Side-chain edits in a minibinder against Pseudomonas OsmE

The target was the DNA-binding transcriptional activator OsmE from Pseudomonas.

Target sequence, possibly a single domain: MYKKILAATFVLATMAGCSNTTVQNPVDYVTYRNEPLVKQVENGMTRQQVLTIGGEPSTTIERKVNPGTCNNYIMTKDGHRQVYHVSFNSDGRVTNKGFMTCEQREKNEKAM

Starting binder sequence: SAEQQVRINAEMIVQALEQSKEPPMSDKEFFHFIKSTARNLYGAGGENRYLRRLFIRLVIEFYEKRFGKKLKNYLQQ

Folding the sequences together gives this model.
């Protein structure tokens, strides 16, 4: 009975049509919905606002397809580690976030 | 079966919300959560607009049924 909940891994089958597109598990949006980065970071926020909300990122990379920067984070909840990213445009304002690394986000943007 | 995958994603989210130990969301929080989630799963652009809209509709429908709520007025205003 409980093992059918693991059907969440079925989300890997994205319908975007790109084999290079990274797939997100939709259950993560529920599991981590109250984490500060997930709950409080909104589009248009500055780098300083995001730093206040989520602390220091694990790494930061330059974005190449869409100019700006991207912060990688590792969140921990109930003994599990989950990657998360927050992307900024060239004006230093949040444009994207989600349950993938910055590198995976770059691949998705390049595939577009 | 892109529509079928959207339905599966929507069902998984509502089932996970039902099983969550976190405090229940207000209606305002729920709409923020769903809009943000849809944007992250399907993007904000026009190329996935149909699937994004379908996802939102199905999550709201399944949430209303599972939680005994009526949320349509928020979207119609």
């Amino acid at each position: 009975m409980y093992k059918k909940i693991l059907a969440a891994t079925f989300v890997l089958a994205t319908m975007a049509g790109c084999s290079n597109t990274t797939v997100q598990n939709p259950v993560d949006y529920v599991t981590y919905r109250n984490e500060p980065l997930v709950k409080q970071v909104e589009n248009g926020m500055t780098r300083q606002q995001v730093l206040t909300i989520g602390g220091e990122p694990s790494t930061t990379i330059e974005r190449k397809v869409n100019p700006g920067t991207c912060n990688n984070y590792i969140m921990t909840k109930d003994g599990h580690r989950q990657v998360y990213h927050v992307s900024f445009n060239s004006d230093g304002r949040v444009t994207n976030k989600g349950f993938m690394t910055c590198e995976q986000r770059e691949k998705n943007e390049k595939a577009m | 079966s892109a529509e079928q995958q959207v339905r599966i994603n929507a069902e998984m989210i509502v089932q996970a919300l039902e099983q969550s130990k976190e405090p229940p969301m207000s209606d305002k929080e729920f709409f923020h959560f769903i809009k943000s989630t849809a944007r992250n799963l399907y993007g904000a652009g026009g190329e996935n607009r149909y699937l994004r809209r379908l996802f939102i509709r199905l999550v709201i429908e399944f949430y209303e049924k599972r939680f005994g709520k009526k949320l349509k007025n928020y979207l119609q205003q």

All structures and effects on binding described here were predicted by computation, and none was measured.

1. The edit L to I at position 41 was predicted to be neutral. In the binder's second helix, either isomer lay against target Y29, although the pose shifted. The starting design remained the current lead.

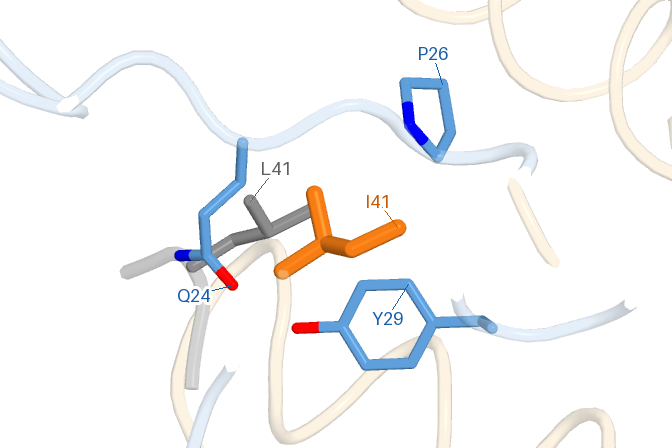
L to I at position 41 near target Q24, P26 and Y29, with the old side chain gray, the new one orange and target residues blue. Each close-up shows one of several predicted models, with close polar atoms joined by dashes; a bond that most other predictions lack is treated as absent in the text.

2. With N to M at position 40 and N to V at position 48, the binder was predicted to bind more tightly. In helix 2, M40 gave up a backbone hydrogen bond to target Q24 but extended its packing from Y29 to target K97 and G98. As the pose shifted, binder R39 settled against target N43 and binder M12 left target V27. Loop position 48 made no lasting contact in either form, which suggested, without proving, that position 40 mattered more. Both edits were carried forward.

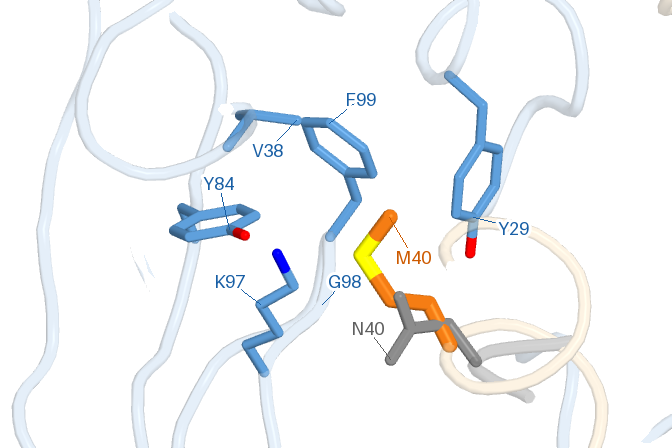
N to M at position 40, with target residues including Y29, K97 and G98.

3. Changing R to H at position 39 lowered predicted affinity. From helix 2, arginine had packed against target N43 and hydrogen-bonded to both it and the backbone of target T95. Histidine kept none of these contacts, probably for lack of reach, and was not retained.

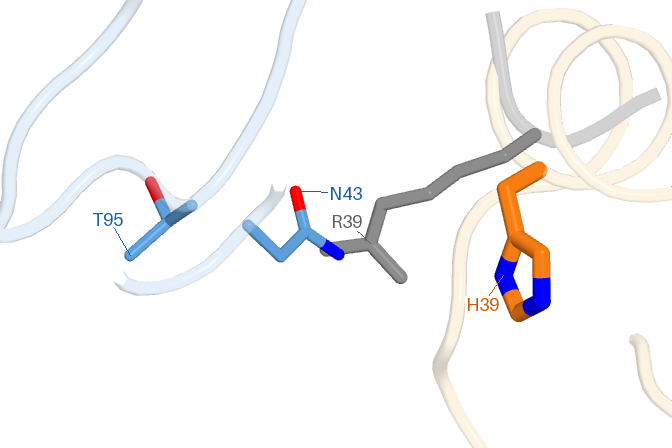
R to H at position 39, beside target N43 and T95.

4. Together, N to Q at position 9 and A to W at position 16 were predicted to be strongly deleterious. In helix 1, Q9 still met target P26, adding target V23 and a hydrogen bond to the Q24 backbone, while W16 faced target V27 and V30 as alanine had. The binder adopted a different pose, however, perhaps to accommodate the bulky indole. The current lead stood.

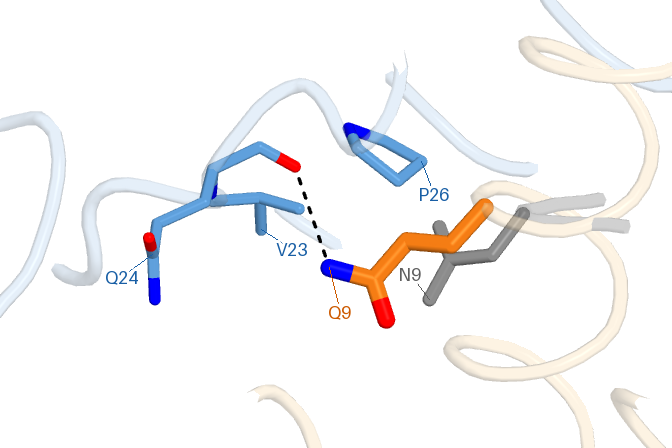
N to Q at position 9 near target V23, Q24 and P26, with the old binder superimposed on the new pose.

5. The edit M to D at position 40 gave a design that was superior by the score. Aspartate lost contact with target G98 but stayed against Y29 and K97, and its carboxylate formed a salt bridge with that lysine, a plausible source of the gain. Binder M12 also regained target V27. This design became the current lead.

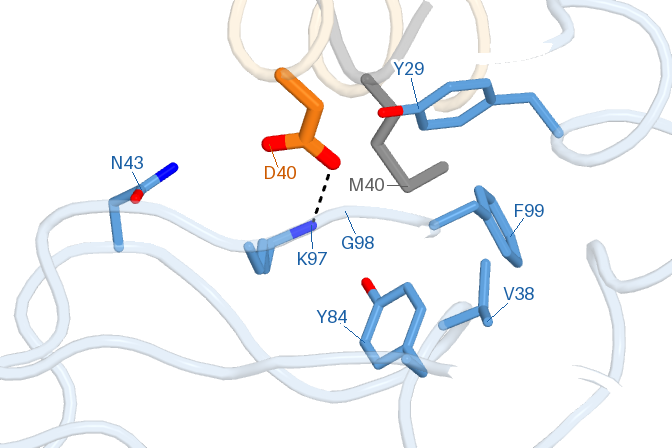
M to D at position 40, with target residues including Y29, K97 and G98.

6. A variant combining M to Q at position 12 with D to N at position 40 was predicted to bind more weakly. In helix 1, the polar Q12 touched target P26 but no longer V27. The uncharged N40 recovered the backbone hydrogen bond to target Q24 but forfeited the salt bridge to K97. Either loss could have been responsible, and neither edit was kept.

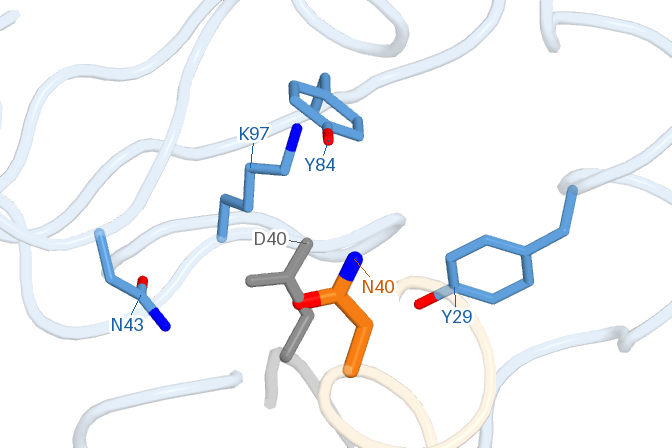
D to N at position 40, among target Y29, N43, Y84 and K97.

7. After Q to M at position 5, predicted affinity was about the same. Neither side chain at this helix 1 site engaged the target consistently, and the current lead was unchanged.

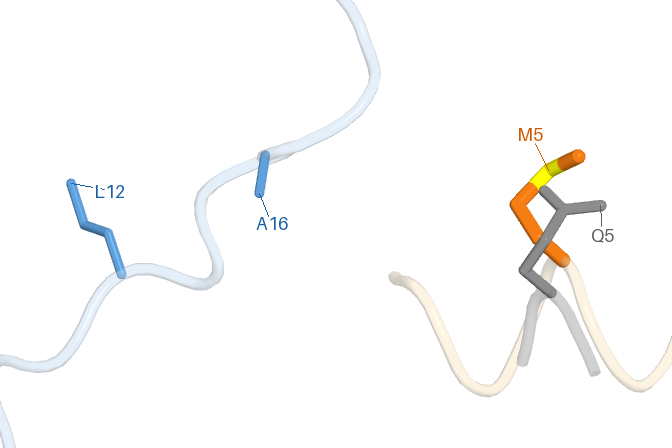
Q to M at position 5, with target L12 and A16.

8. The edit Q to Y at position 5 was predicted to be neutral. The aromatic ring reached target L12, which glutamine had not, but the added packing brought no evident benefit. Q5 stayed in the binder.

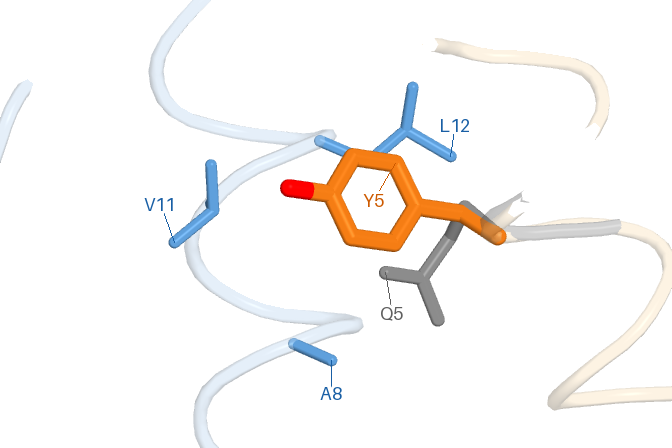
Q to Y at position 5 near target A8, V11 and L12, with the old binder superimposed on the new pose.

9. With M to S at position 25 and F to Y at position 33, the design was predicted to bind far worse. The short loop residue S25 lost methionine's packing against target R33. In helix 2, Y33 hydrogen-bonded to the backbone of target Y29 and still lay against Y29 and R33, but left target V30. The pose shifted, bringing binder E22, P24 and E29 into new interactions with target R33 that apparently did not compensate. Both edits were discarded.

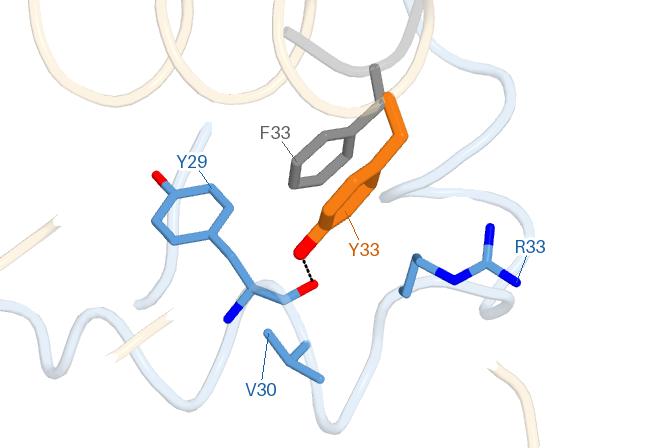
F to Y at position 33, beside target Y29, V30 and R33.

10. Pairing A to F at position 16 with T to I at position 37 made predicted affinity much lower. F16 retained target V27 and V30, and I37, in helix 2, retained target Y29. Elsewhere, binder D40 gained a hydrogen bond to that tyrosine, while binder M25 parted from target R33. Together with step 4, this suggested little room for a large ring at position 16, although neither step isolated that edit. The pair was dropped.

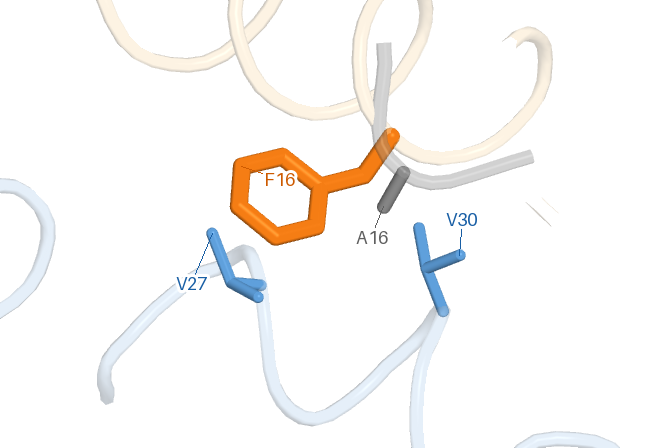
A to F at position 16, facing target V27 and V30.

11. The combination of N to Y at position 9 and I to R at position 13 was far inferior by the score. Both original helix 1 residues had rested on target P26, and I13 also on target V30. The variant could not be placed reliably, so its contacts offered no explanation, though a charge on that nonpolar patch would probably be costly. The current lead was retained.

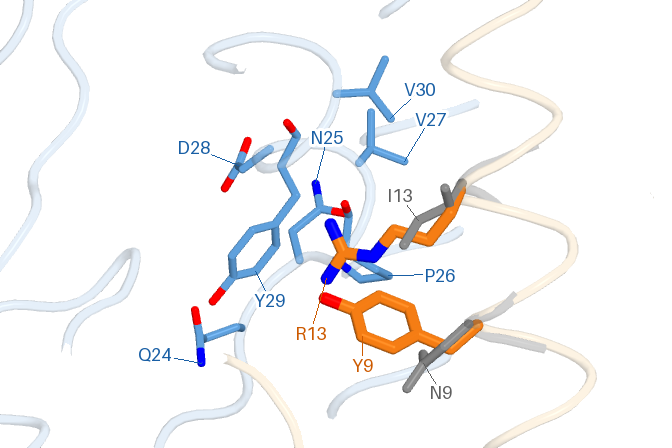
N to Y at position 9 and I to R at position 13, overlaid on the earlier pose beside target Q24 through V30.

12. Changing P to E at position 23 and R to Q at position 39 left predicted affinity essentially unchanged. Loop position 23 kept its backbone hydrogen bond to target R33, which evidently did not require proline. Q39 only grazed target N43, where arginine had packed, while binder L41 gained contact with target Q24. Neither edit was adopted.

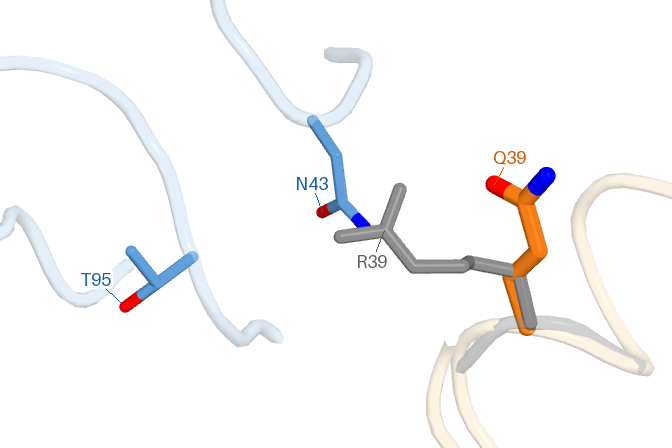
R to Q at position 39, near target N43 and T95.

13. The edits M to E at position 12 and M to R at position 25 were jointly predicted to be deleterious. E12 kept target P26 but lost V27, and R25 made no stable contact, possibly being repelled by target R33. The shifted binder gained the same interactions with R33 as in step 9, but hydrogen bonds from binder E22 to target N34 and from binder H32 to target E42 disappeared. The current lead kept both methionines.

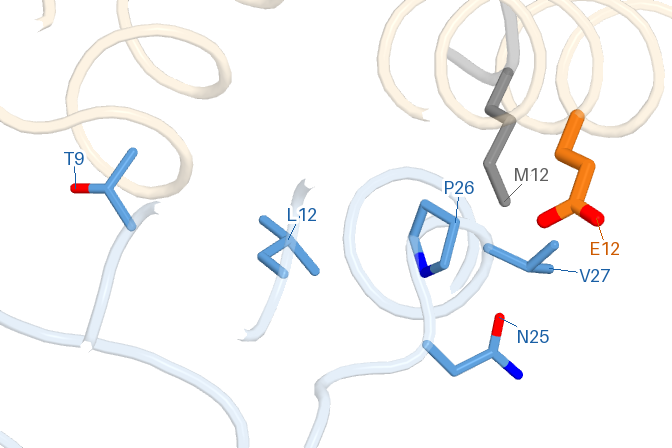
M to E at position 12, with target residues including P26 and V27.

14. With F to H at position 33 and G to E at position 46, the design was predicted to bind better. H33 remained against target R33 and traded packing on target Y29 and V30 for a hydrogen bond to the Y29 backbone. Tyrosine had made such a bond in step 9, but with a larger ring and without binder M25, so the bond alone did not ensure a gain. Loop position 46 had no persistent contact before or after, although a contribution could not be excluded. Both edits entered the current lead.

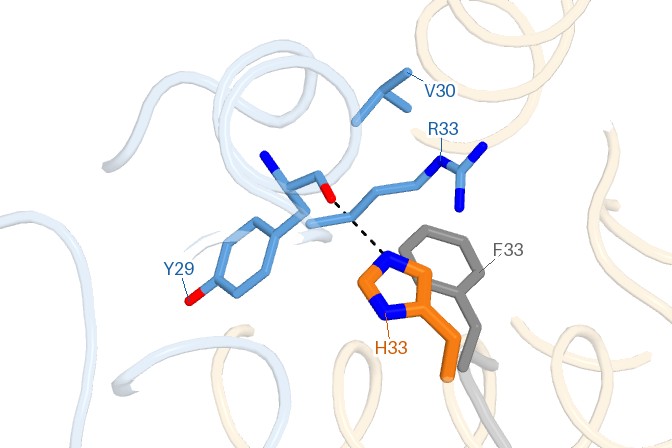
F to H at position 33, beside target Y29, V30 and R33.

15. A variant carrying H to R at position 32 and D to W at position 40 was predicted to bind much more weakly. In helix 2, R32 lost histidine's hydrogen bond to target E42. W40 still lay against target Y29 and K97, but lacked aspartate's salt bridge and the backbone hydrogen bond to target Q24 seen in the current lead. Binder S36 and R39 also lost their contacts with target K97 and N43, respectively, suggesting wider disruption of a polar network. The edits were rejected.

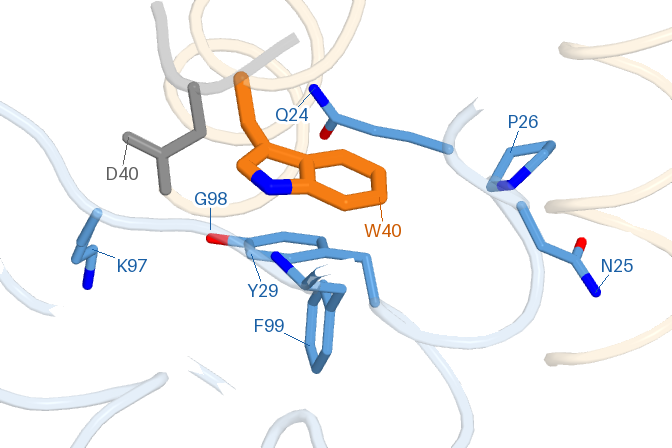
D to W at position 40, with target residues including Q24, Y29 and K97.

16. The edit A to L at position 2 was predicted to be neutral. Near the start of helix 1, alanine had only brushed target M15, whereas leucine packed against target L12. The shifted pose lost the backbone hydrogen bond between binder P23 and target R33, perhaps offsetting that contact. The edit was not carried forward.

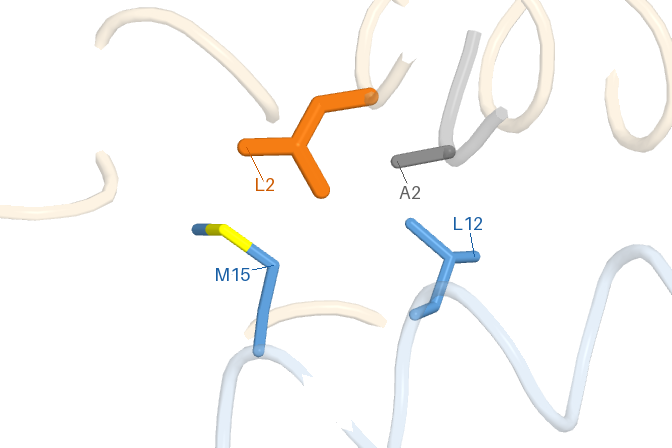
A to L at position 2, near target L12 and M15.

The best design overall came from step 14. It differed from the start by F to H at position 33, N to D at position 40, G to E at position 46 and N to V at position 48. It was predicted to bind far more tightly than the start, with a confidently modelled interface.

Final binder sequence: SAEQQVRINAEMIVQALEQSKEPPMSDKEFFHHIKSTARDLYGAGEEVRYLRRLFIRLVIEFYEKRFGKKLKNYLQQ

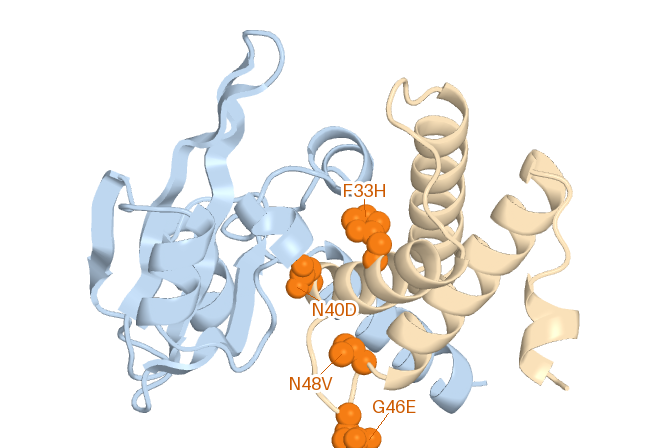
The final complex, with the target pale blue, the binder pale orange and side chains that differ from the start as orange spheres.

Taken together, the predictions favored a binder that covered the nonpolar target patch of P26, V27 and V30 with M12, I13, a small A16 and L17, flanked by N9. Around target R33, they favored methionine at binder position 25 and a compact, hydrogen-bonding histidine at position 33, with binder E22 engaging target N34 and K77. Along helix 2, T37 and L41 rested on target Y29, while H32 and S36 hydrogen-bonded to target E42 and K97, respectively. Single edits gave the clearest support to aspartate at position 40, opposite target K97, and to arginine over histidine at position 39, where glutamine also appeared tolerable.

Added packing against target L12 offered no predicted gain. On the less certain evidence of paired edits, the predictions favored avoiding large rings at binder position 16, polar or charged replacements at positions 12, 13 and 25, and removal of the negative charge at position 40.